The target is a tetratricopeptide repeat protein from Xanthomonas, or possibly one domain of it.

Target sequence: MTNFADVGAWLHGADMGELIQAKEALDRALQVKKDEDRIPALRVEACGLIVAYFRHGEEAKALEYLLQHHEEIAGEAICIRPVRLLQSEAEADLALRWW

Starting minibinder: SISLSEMLEMFKDVRKADADDREEFFNELRDKITKDDIKEYIKELDEGDFEDDDRRLAIQALLVLLLILAFAKKKGSKFLKAQ

Folding the sequences together gives this model.
């Protein structure tokens, strides 16, 4: 059974090379976890303003939104941009701009 | 009527055309395109099985159509005075 006390004991006895390798492995694992937490989304922009978010794969819904609201959006610089949101960003933007 | 796939091929061709042919294409499109046409194209995109490159081009083409629809409506009401 591996527990945190066993990890701690190994770290205490490790030499400098082993500690450097362990840190690099930890940094890689943390990066993988951060990337797993990102939410792919579509960000709809008009005239430099963010007007809506949609989930990954919802391009048709984004286009229907634009068709429905094209007069209100003024029609310039319209784009649908794929983005990868942090969980905290998605939670904040979900309350305000998710469709 | 013209399918979304046929519209895509026309957009690909127009990107390579000279300025006079491009202007003629967009003038005809502006005169003919309707909100209902665009709604049907969006449905074809959603229901179709386009490869990734064609799907991306179709989304770009639909954004252009939305711009044309918006400008045609504004131009029809206010631009007669501006010359």
């Amino acid at each position: 059974m591996t527990n945190f006390a066993d990890v701690g004991a190994w770290l205490h006895g490790a030499d400098m090379g082993e500690l450097i390798q362990a840190k690099e492995a930890l940094d890689r694992a943390l990066q993988v976890k951060k990337d797993e937490d990102r939410i792919p989304a579509l960000r709809v922009e008009a005239c430099g303003l963010i007007v809506a978010y949609f989930r990954h794969g919802e391009e048709a819904k984004a286009l229907e939104y634009l068709l429905q609201h094209h007069e209100e959006i003024a029609g310039e610089a319209i784009c649908i941009r794929p983005v990868r949101l942090l969980q905290s960003e998605a939670e904040a933007d979900l309350a305000l701009r998710w469709w | 009527s013209i399918s979304l796939s046929e519209m895509l091929e026309m957009f690909k061709d127009v990107r390579k055309a000279d300025a006079d042919d491009r202007e003629e294409f967009f003038n005809e499109l502006r005169d003919k395109i309707t909100k209902d046409d665009i709604k049907e194209y969006i449905k074809e995109l959603d229901e179709g099985d386009f490869e990734d490159d064609d799907r991306r081009l179709a989304i770009q083409a639909l954004l252009v159509l939305l711009l044309i629809l918006a400008f045609a409506k504004k131009k029809g009401s206010k631009f007669l005075k501006a010359q």

All structures and binding effects here are computed, not measured.

The first step makes two mutations in the binder, Leu45Phe and Asp52Glu. Leu45, in helix 3, only grazes the target's Leu63, and Asp52 has no lasting contact. Computed against the starting binder, the pair is positive for binding, and it becomes the working design. The binder shifts, and Phe45 lies against the target's Glu59, Ala60 and Leu63, while Glu52 stays off the interface. The ring probably covers surface that leucine could not reach, though the two mutations are not tested apart.

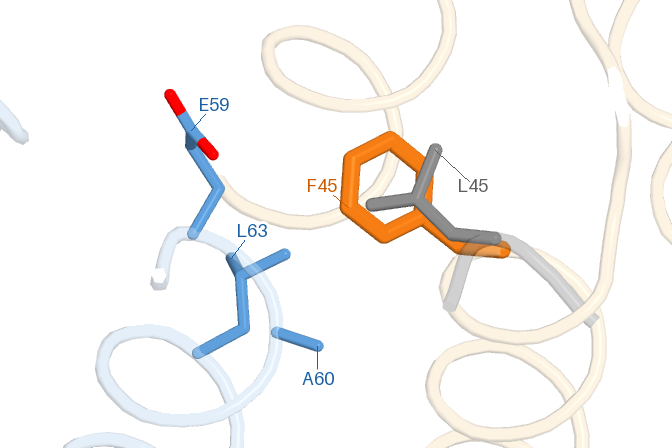
Leu45Phe beside the target's Glu59, Ala60 and Leu63, with the old side chain gray, the new one orange and target residues blue. Here and below, any dashes link polar atoms that lie close in one sampled model; the text goes by what most predictions agree on, which may be fewer bonds.

Next come Ile59Trp and Leu80Met. The binder's Ile59, in helix 4, rests on the target's Glu59, and Leu80, in the tail, touches the target's Val51. Introduced into the working design, they are a large predicted setback. Trp59 reaches the target's Leu63 and Ile80 as well, but Met80 loses its contact and the binder moves, pulling its Leu63 off the target's Ile80 and its Leu67 off Ile78. The bulky indole may be displacing better-fitting neighbors.

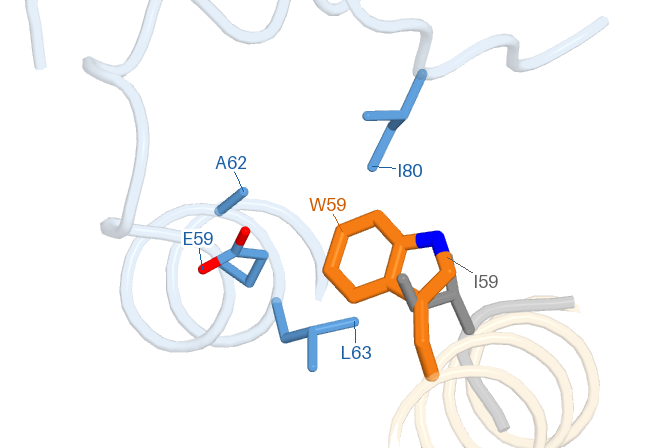
Ile59Trp with the target's Glu59, Ala62, Leu63 and Ile80.

Lys39Asn and Ile42Leu both change helix 3, where Lys39 leans on the target's Leu67 and Ile42 sits against its Ala60, Leu63 and Leu67. As a result of the pair, predicted affinity drops sharply. The binder no longer has a reliable modelled placement, so there are no new contacts to read. Leucine's different branching might fit poorly, or the shorter asparagine might leave the target's Leu67 exposed.

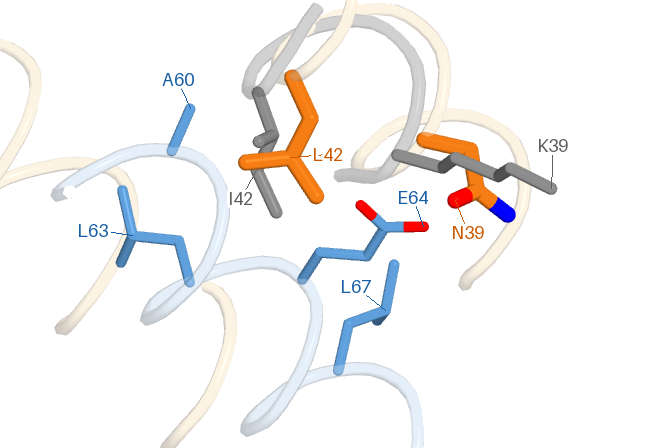
Ile42Leu and Lys39Asn with the target's Ala60, Leu63, Glu64 and Leu67.

Ile42Trp revisits that position on the target's Ala60, Leu63 and Leu67, along with Gly76Ala, at a binder residue with no regular contact. The predicted effect on binding is strongly negative. Again no trustworthy complex emerges. Tryptophan may be too large for this spot between helices, although losing the glycine could also alter the end of helix 4.

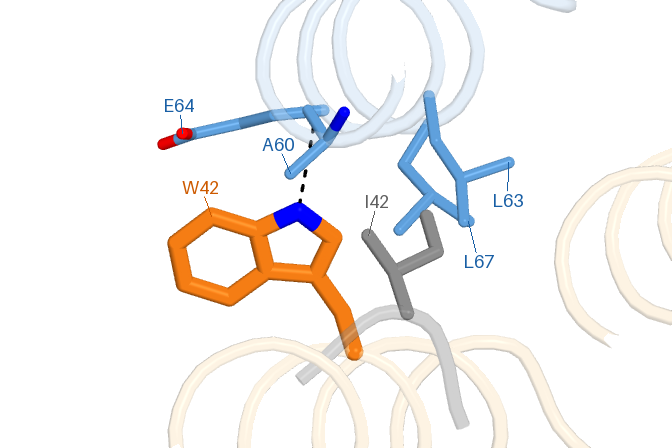
Ile42Trp with the target's Ala60, Leu63, Glu64 and Leu67.

Near the binder's C-terminus, the next step makes Phe79Tyr and Gln83Ile. Phe79 just brushes the target's Glu72, and Gln83 its Arg97. Computed against the working design, binding is essentially flat, and neither mutation is kept. Neither new side chain holds on to the target, suggesting that those light contacts contribute little.

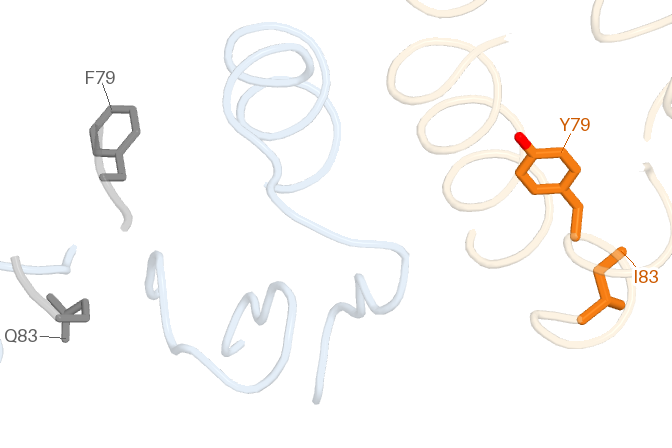
Phe79Tyr and Gln83Ile, with the old binder laid onto the new pose and no target residue near enough to draw.

Asp46Phe changes a helix 3 residue that rests on the target's Ala60, and Lys78Arg changes one that skims the target's Glu72. Together they are a major setback for predicted binding. The binder's position becomes uncertain, leaving no contacts to explain the loss. Replacing a small acid with a large ring at the interface is the more drastic change, and so the likelier cause.

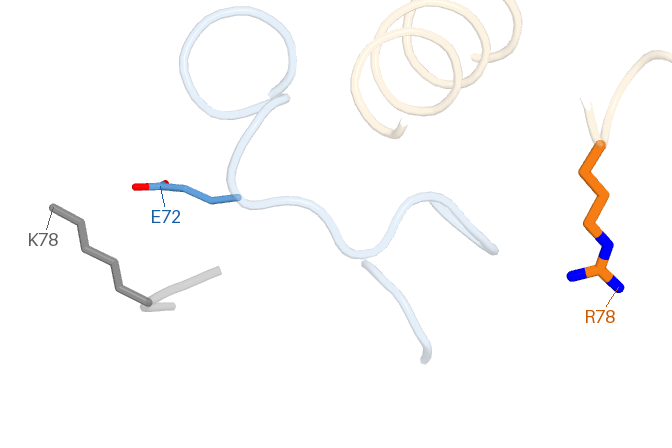
Lys78Arg near the target's Glu72, with the variant laid onto the earlier design's pose.

Lys35Asp and Asp46Asn follow. The binder's Lys35 lies across the target's Leu67 and His70, while Asp46 meets Ala60. With these mutations, expected affinity decreases. Asn46 keeps its contact, but Asp35 hardly reaches either partner. Lost packing could matter, as could an added negative charge near a target surface that is already acidic.

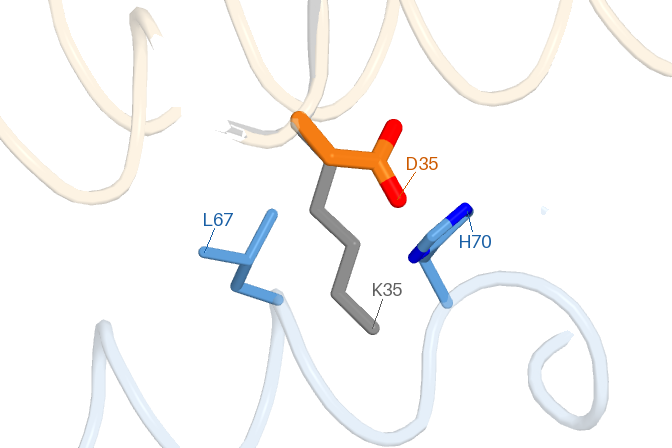
Lys35Asp with the target's Leu67 and His70.

Leu63Ala is paired with Lys78Arg. The binder's Leu63, in helix 4, nestles among the target's Leu63, Ile78 and Ile80, while Lys78 has only its faint contact with Glu72. The modelled effect is strongly negative. Ala63 retains just a trace of contact with the target's Leu63, and Arg78 has no stable partner. Trimming leucine to a methyl group probably leaves a gap in a hydrophobic cluster.

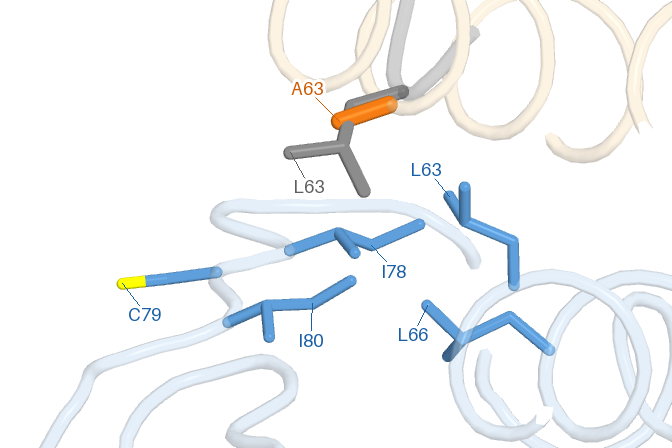
The binder's Leu63Ala with the target's Leu63, Leu66, Ile78, Cys79 and Ile80.

The next mutations are Phe45Trp and Lys73Met. The binder's Phe45 covers the target's Glu59, Ala60 and Leu63, and Lys73 lies against the target's Glu71. Compared with the working design, the computed outcome is negative. Met73 still touches Glu71, but Trp45 misses the target's Leu63 and the binder shifts. Its Arg55 loses a salt bridge to the target's Glu59, and the Leu63 residues of the two chains part. Tryptophan may overfill a space that suits phenylalanine, though methionine also removes a positive charge beside a glutamate.

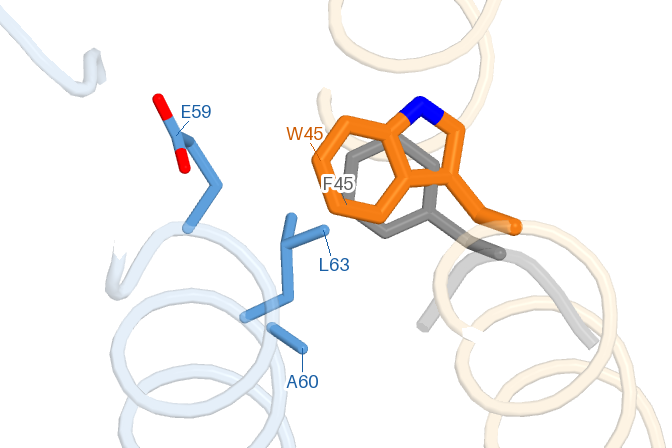
Phe45Trp with the target's Glu59, Ala60 and Leu63.

Lys35Ala shortens the side chain lying on the target's Leu67 and His70, while Lys75Leu changes a binder residue with no consistent contact. In this binder, the pair is predicted to be neutral and is not kept. The pose moves, Ala35 only brushes the target's Leu67, and Leu75 finds no partner. Lys35's packing thus looks dispensable, so the earlier loss with aspartate may owe more to its charge or to the accompanying Asp46Asn.

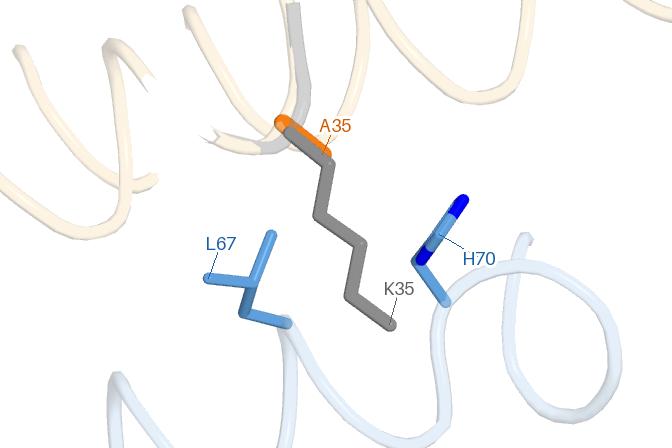
Lys35Ala with the target's Leu67 and His70.

Lys78Arg returns, now with Phe79Ile. Both original binder residues make only glancing contact with the target's Glu72. Predicted affinity holds, and the working design is unchanged. Neither replacement engages the target. Since Arg78 is tolerated here, Asp46Phe and Leu63Ala are the more plausible causes of the earlier losses it accompanied.

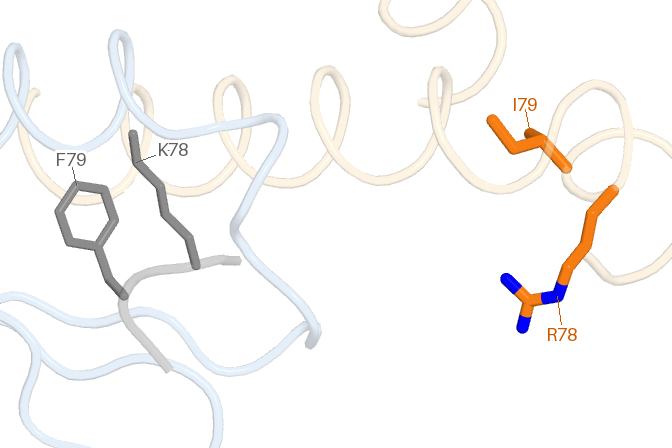
Phe79Ile and Lys78Arg, with the old binder laid onto the new pose and no target residue near enough to draw.

Leu66Ile and Ala70Ser sit a turn apart on helix 4. The binder's Leu66 meets the target's Leu66 and Leu67, and Ala70 grazes the target's His70. The predicted effect is strongly positive, and this becomes the working design. Ile66 keeps both partners and adds the target's Leu63 and Ile78. Ser70 settles against the target's His70 and Ile73 and hydrogen-bonds to the backbone of its Gly75. Some contacts made by the binder's Lys35, Lys39 and Leu67 disappear. Fuller hydrophobic packing and a hydroxyl anchored on the target's loop could both contribute, and their shares cannot be separated.

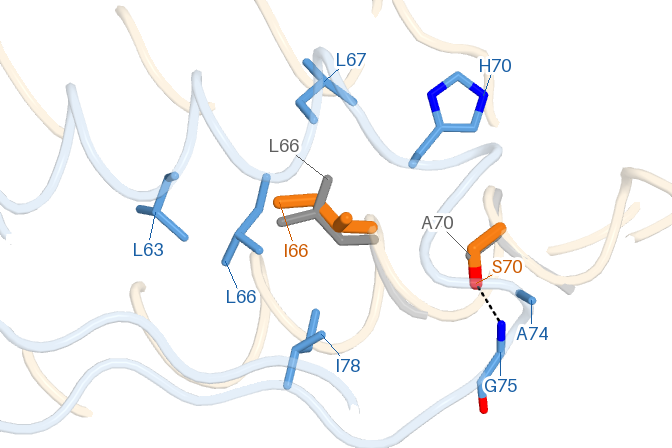
Leu66Ile and Ala70Ser with the target's Leu63, Leu66, Leu67, His70, Gly75 and Ile78.

Back on helix 3 are Ile38Phe and Ile42Asn. Ile38 touches the target's Leu67, and Ile42 now spans its Ala60, Leu63, Glu64 and Leu67. Computed against the working design, the pair is negative for binding. Phe38 adds the target's Leu63, and Asn42 hydrogen-bonds to the backbone of Ala60 but loses Glu64 and Leu67. Further off, the binder's Leu69 leaves the target's His70 and Ser70 leaves Ile73. A polar amide is probably a poor substitute for isoleucine here, and the new ring may also unsettle the fit.

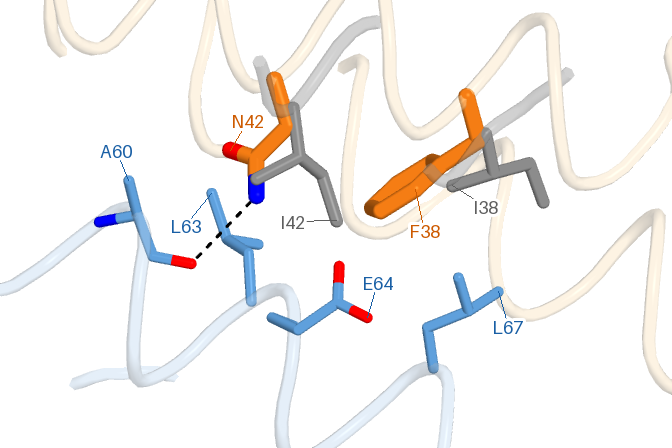
Ile42Asn and Ile38Phe with the target's Ala60, Leu63, Glu64 and Leu67.

Leu63Arg and Leu67Glu put charges on helix 4. The binder's Leu63 sits among the target's Leu63, Ile78 and Ile80, and its Leu67 rests on Gly75. Introduced together, they are a large predicted setback. Both new residues touch the target's Ile78 and hydrogen-bond to its backbone, but Arg63 gives up the target's Leu63 and Ile80. The hydrogen bonds probably cannot repay the lost packing and the cost of partly burying charges.

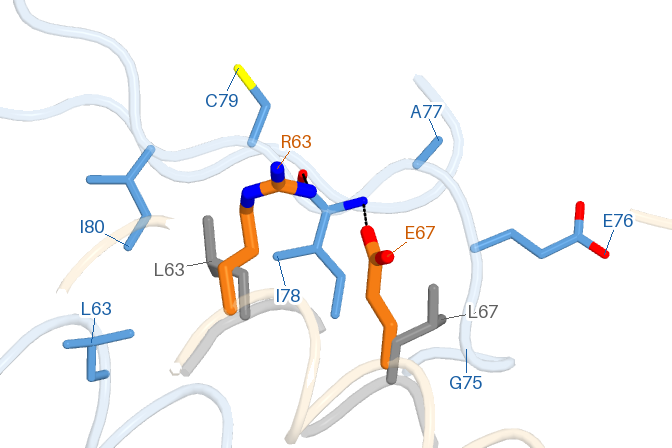
Leu63Arg and Leu67Glu with the target's Leu63 and its stretch from Gly75 to Ile80.

Leu67Ala trims the binder residue on the target's Gly75, and Lys75Tyr changes one that stays off the interface. As a result, modelled affinity decreases. Ala67 touches the target's Ile78, while Tyr75 remains unengaged. The binder's Ser70 gains a hydrogen bond to the target's His70 backbone but loses Ile73, and the binder's Phe71 leaves Gly75. Alanine may be too small to support the fit along this loop.

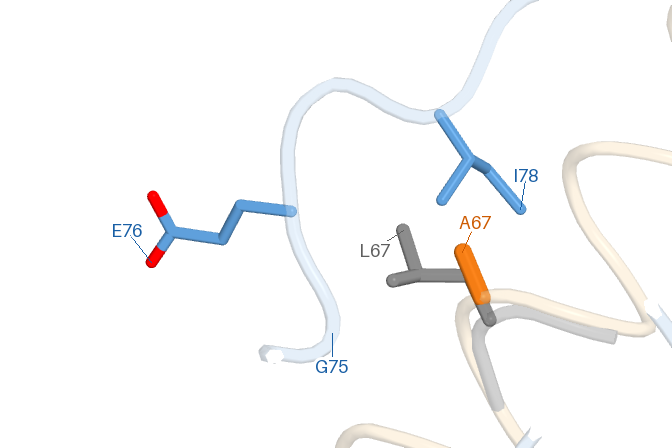
The binder's Leu67Ala with the target's Gly75, Glu76 and Ile78.

Leu62Tyr and Leu80Trp both add aromatic bulk to the binder. Leu62 lies on the target's Leu63, and Leu80 lightly touches its Glu76. The expected effect on binding is strongly negative. Yet Tyr62 keeps its contact, and Trp80 spreads over a separate target patch including Ala46, Cys47, Val51, His69 and Ile73, with a hydrogen bond to Tyr65. Meanwhile the binder's Ile42 loses the target's Leu67, and Phe45 loses Leu63. Either ring could be prying helix 3 away, and the tail's new contacts apparently do not compensate.

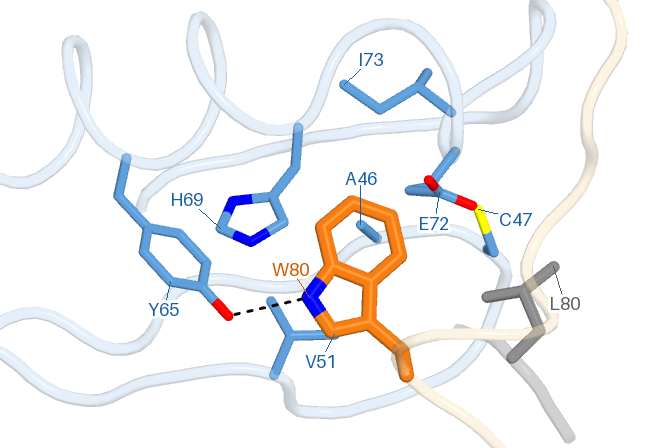
Leu80Trp with the target's Ala46, Cys47, Val51, Tyr65, His69, Glu72 and Ile73, the old binder laid onto the new pose.

Leu67Gln and Leu80Tyr replace the binder leucines that rest on the target's Gly75 and skim its Glu76, respectively. Computed against the working design, the outcome is positive, and both are carried forward. Gln67 hydrogen-bonds to the backbone of the target's Gly75 and Glu76 and lies against them and Ile78. The binder's Leu63 also reaches Cys79. Tyr80 has no persistent contact, so glutamine is the likelier contributor: it has the reach alanine lacks and can pair with exposed backbone without glutamate's charge.

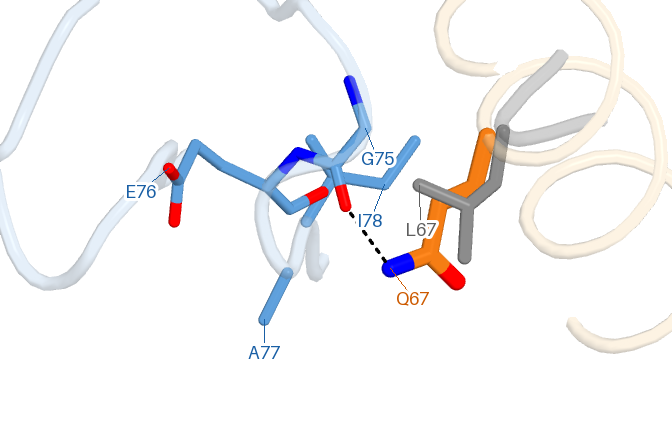
Leu67Gln with the target's Gly75, Glu76, Ala77 and Ile78.

Phe45Lys and Leu63Ile alter a residue on each binding helix. Phe45 covers the target's Glu59, Ala60 and Leu63, and the binder's Leu63 meets the target's Leu63, Ile78, Cys79 and Ile80. The pair is a severe setback for predicted binding. Lys45 keeps only the target's Leu63, and Ile63 only Ile78 and Ile80. The binder's Ile42 and Asp46 also lose contacts, and the Arg55 salt bridge breaks. Losing the ring and changing the leucine's branching may each loosen the core.

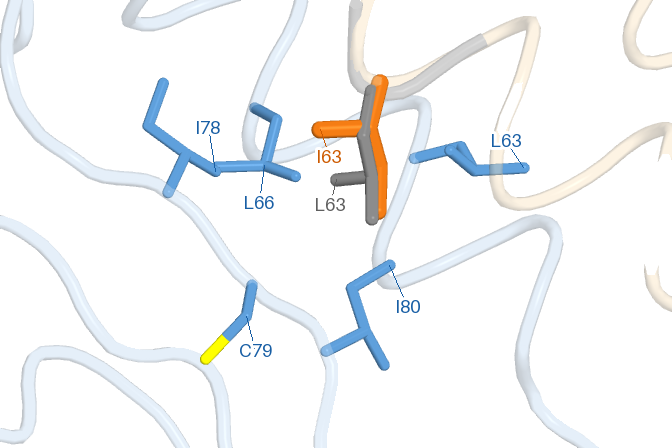
Phe45Lys's companion mutation, Leu63Ile, with the target's Leu63, Leu66, Ile78, Cys79 and Ile80.

The best design overall carries Leu45Phe, Asp52Glu, Leu66Ile, Leu67Gln, Ala70Ser and Leu80Tyr. It is predicted to bind far better than the starting binder, with a confidently modelled interface.

Final sequence: SISLSEMLEMFKDVRKADADDREEFFNELRDKITKDDIKEYIKEFDEGDFEEDDRRLAIQALLVLIQILSFAKKKGSKFYKAQ

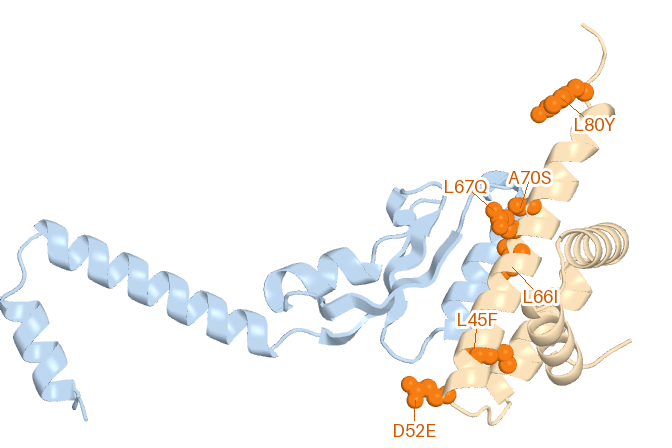
The final complex, with the target pale blue, the binder pale orange and side chains that differ from the start as orange spheres.

Against this target, the predictions favor closely fitted hydrophobic side chains over its Ala60, Leu63, Leu66, Leu67, Ile78 and Ile80. On the binder, that means isoleucine at 42 and 66, phenylalanine at 45 and leucine at 63, flanked by Ile38, Ile59 and Leu62. At the target's Gly75 and Glu76, they favor neutral polar groups that reach the backbone, here the binder's Ser70 and Gln67. Binder Arg55 supplies a salt bridge to the target's Glu59, while positions 78, 79 and 83 appear tolerant.

Because the mutations come in pairs, individual preferences remain inferences. The predictions argue against tryptophan at binder positions 42, 45 and 59, large rings at 46 and 62, aspartate at 35, alanine at 63 or 67, and charges in the hydrophobic core. They also disfavor new contacts that come at the expense of the central packing.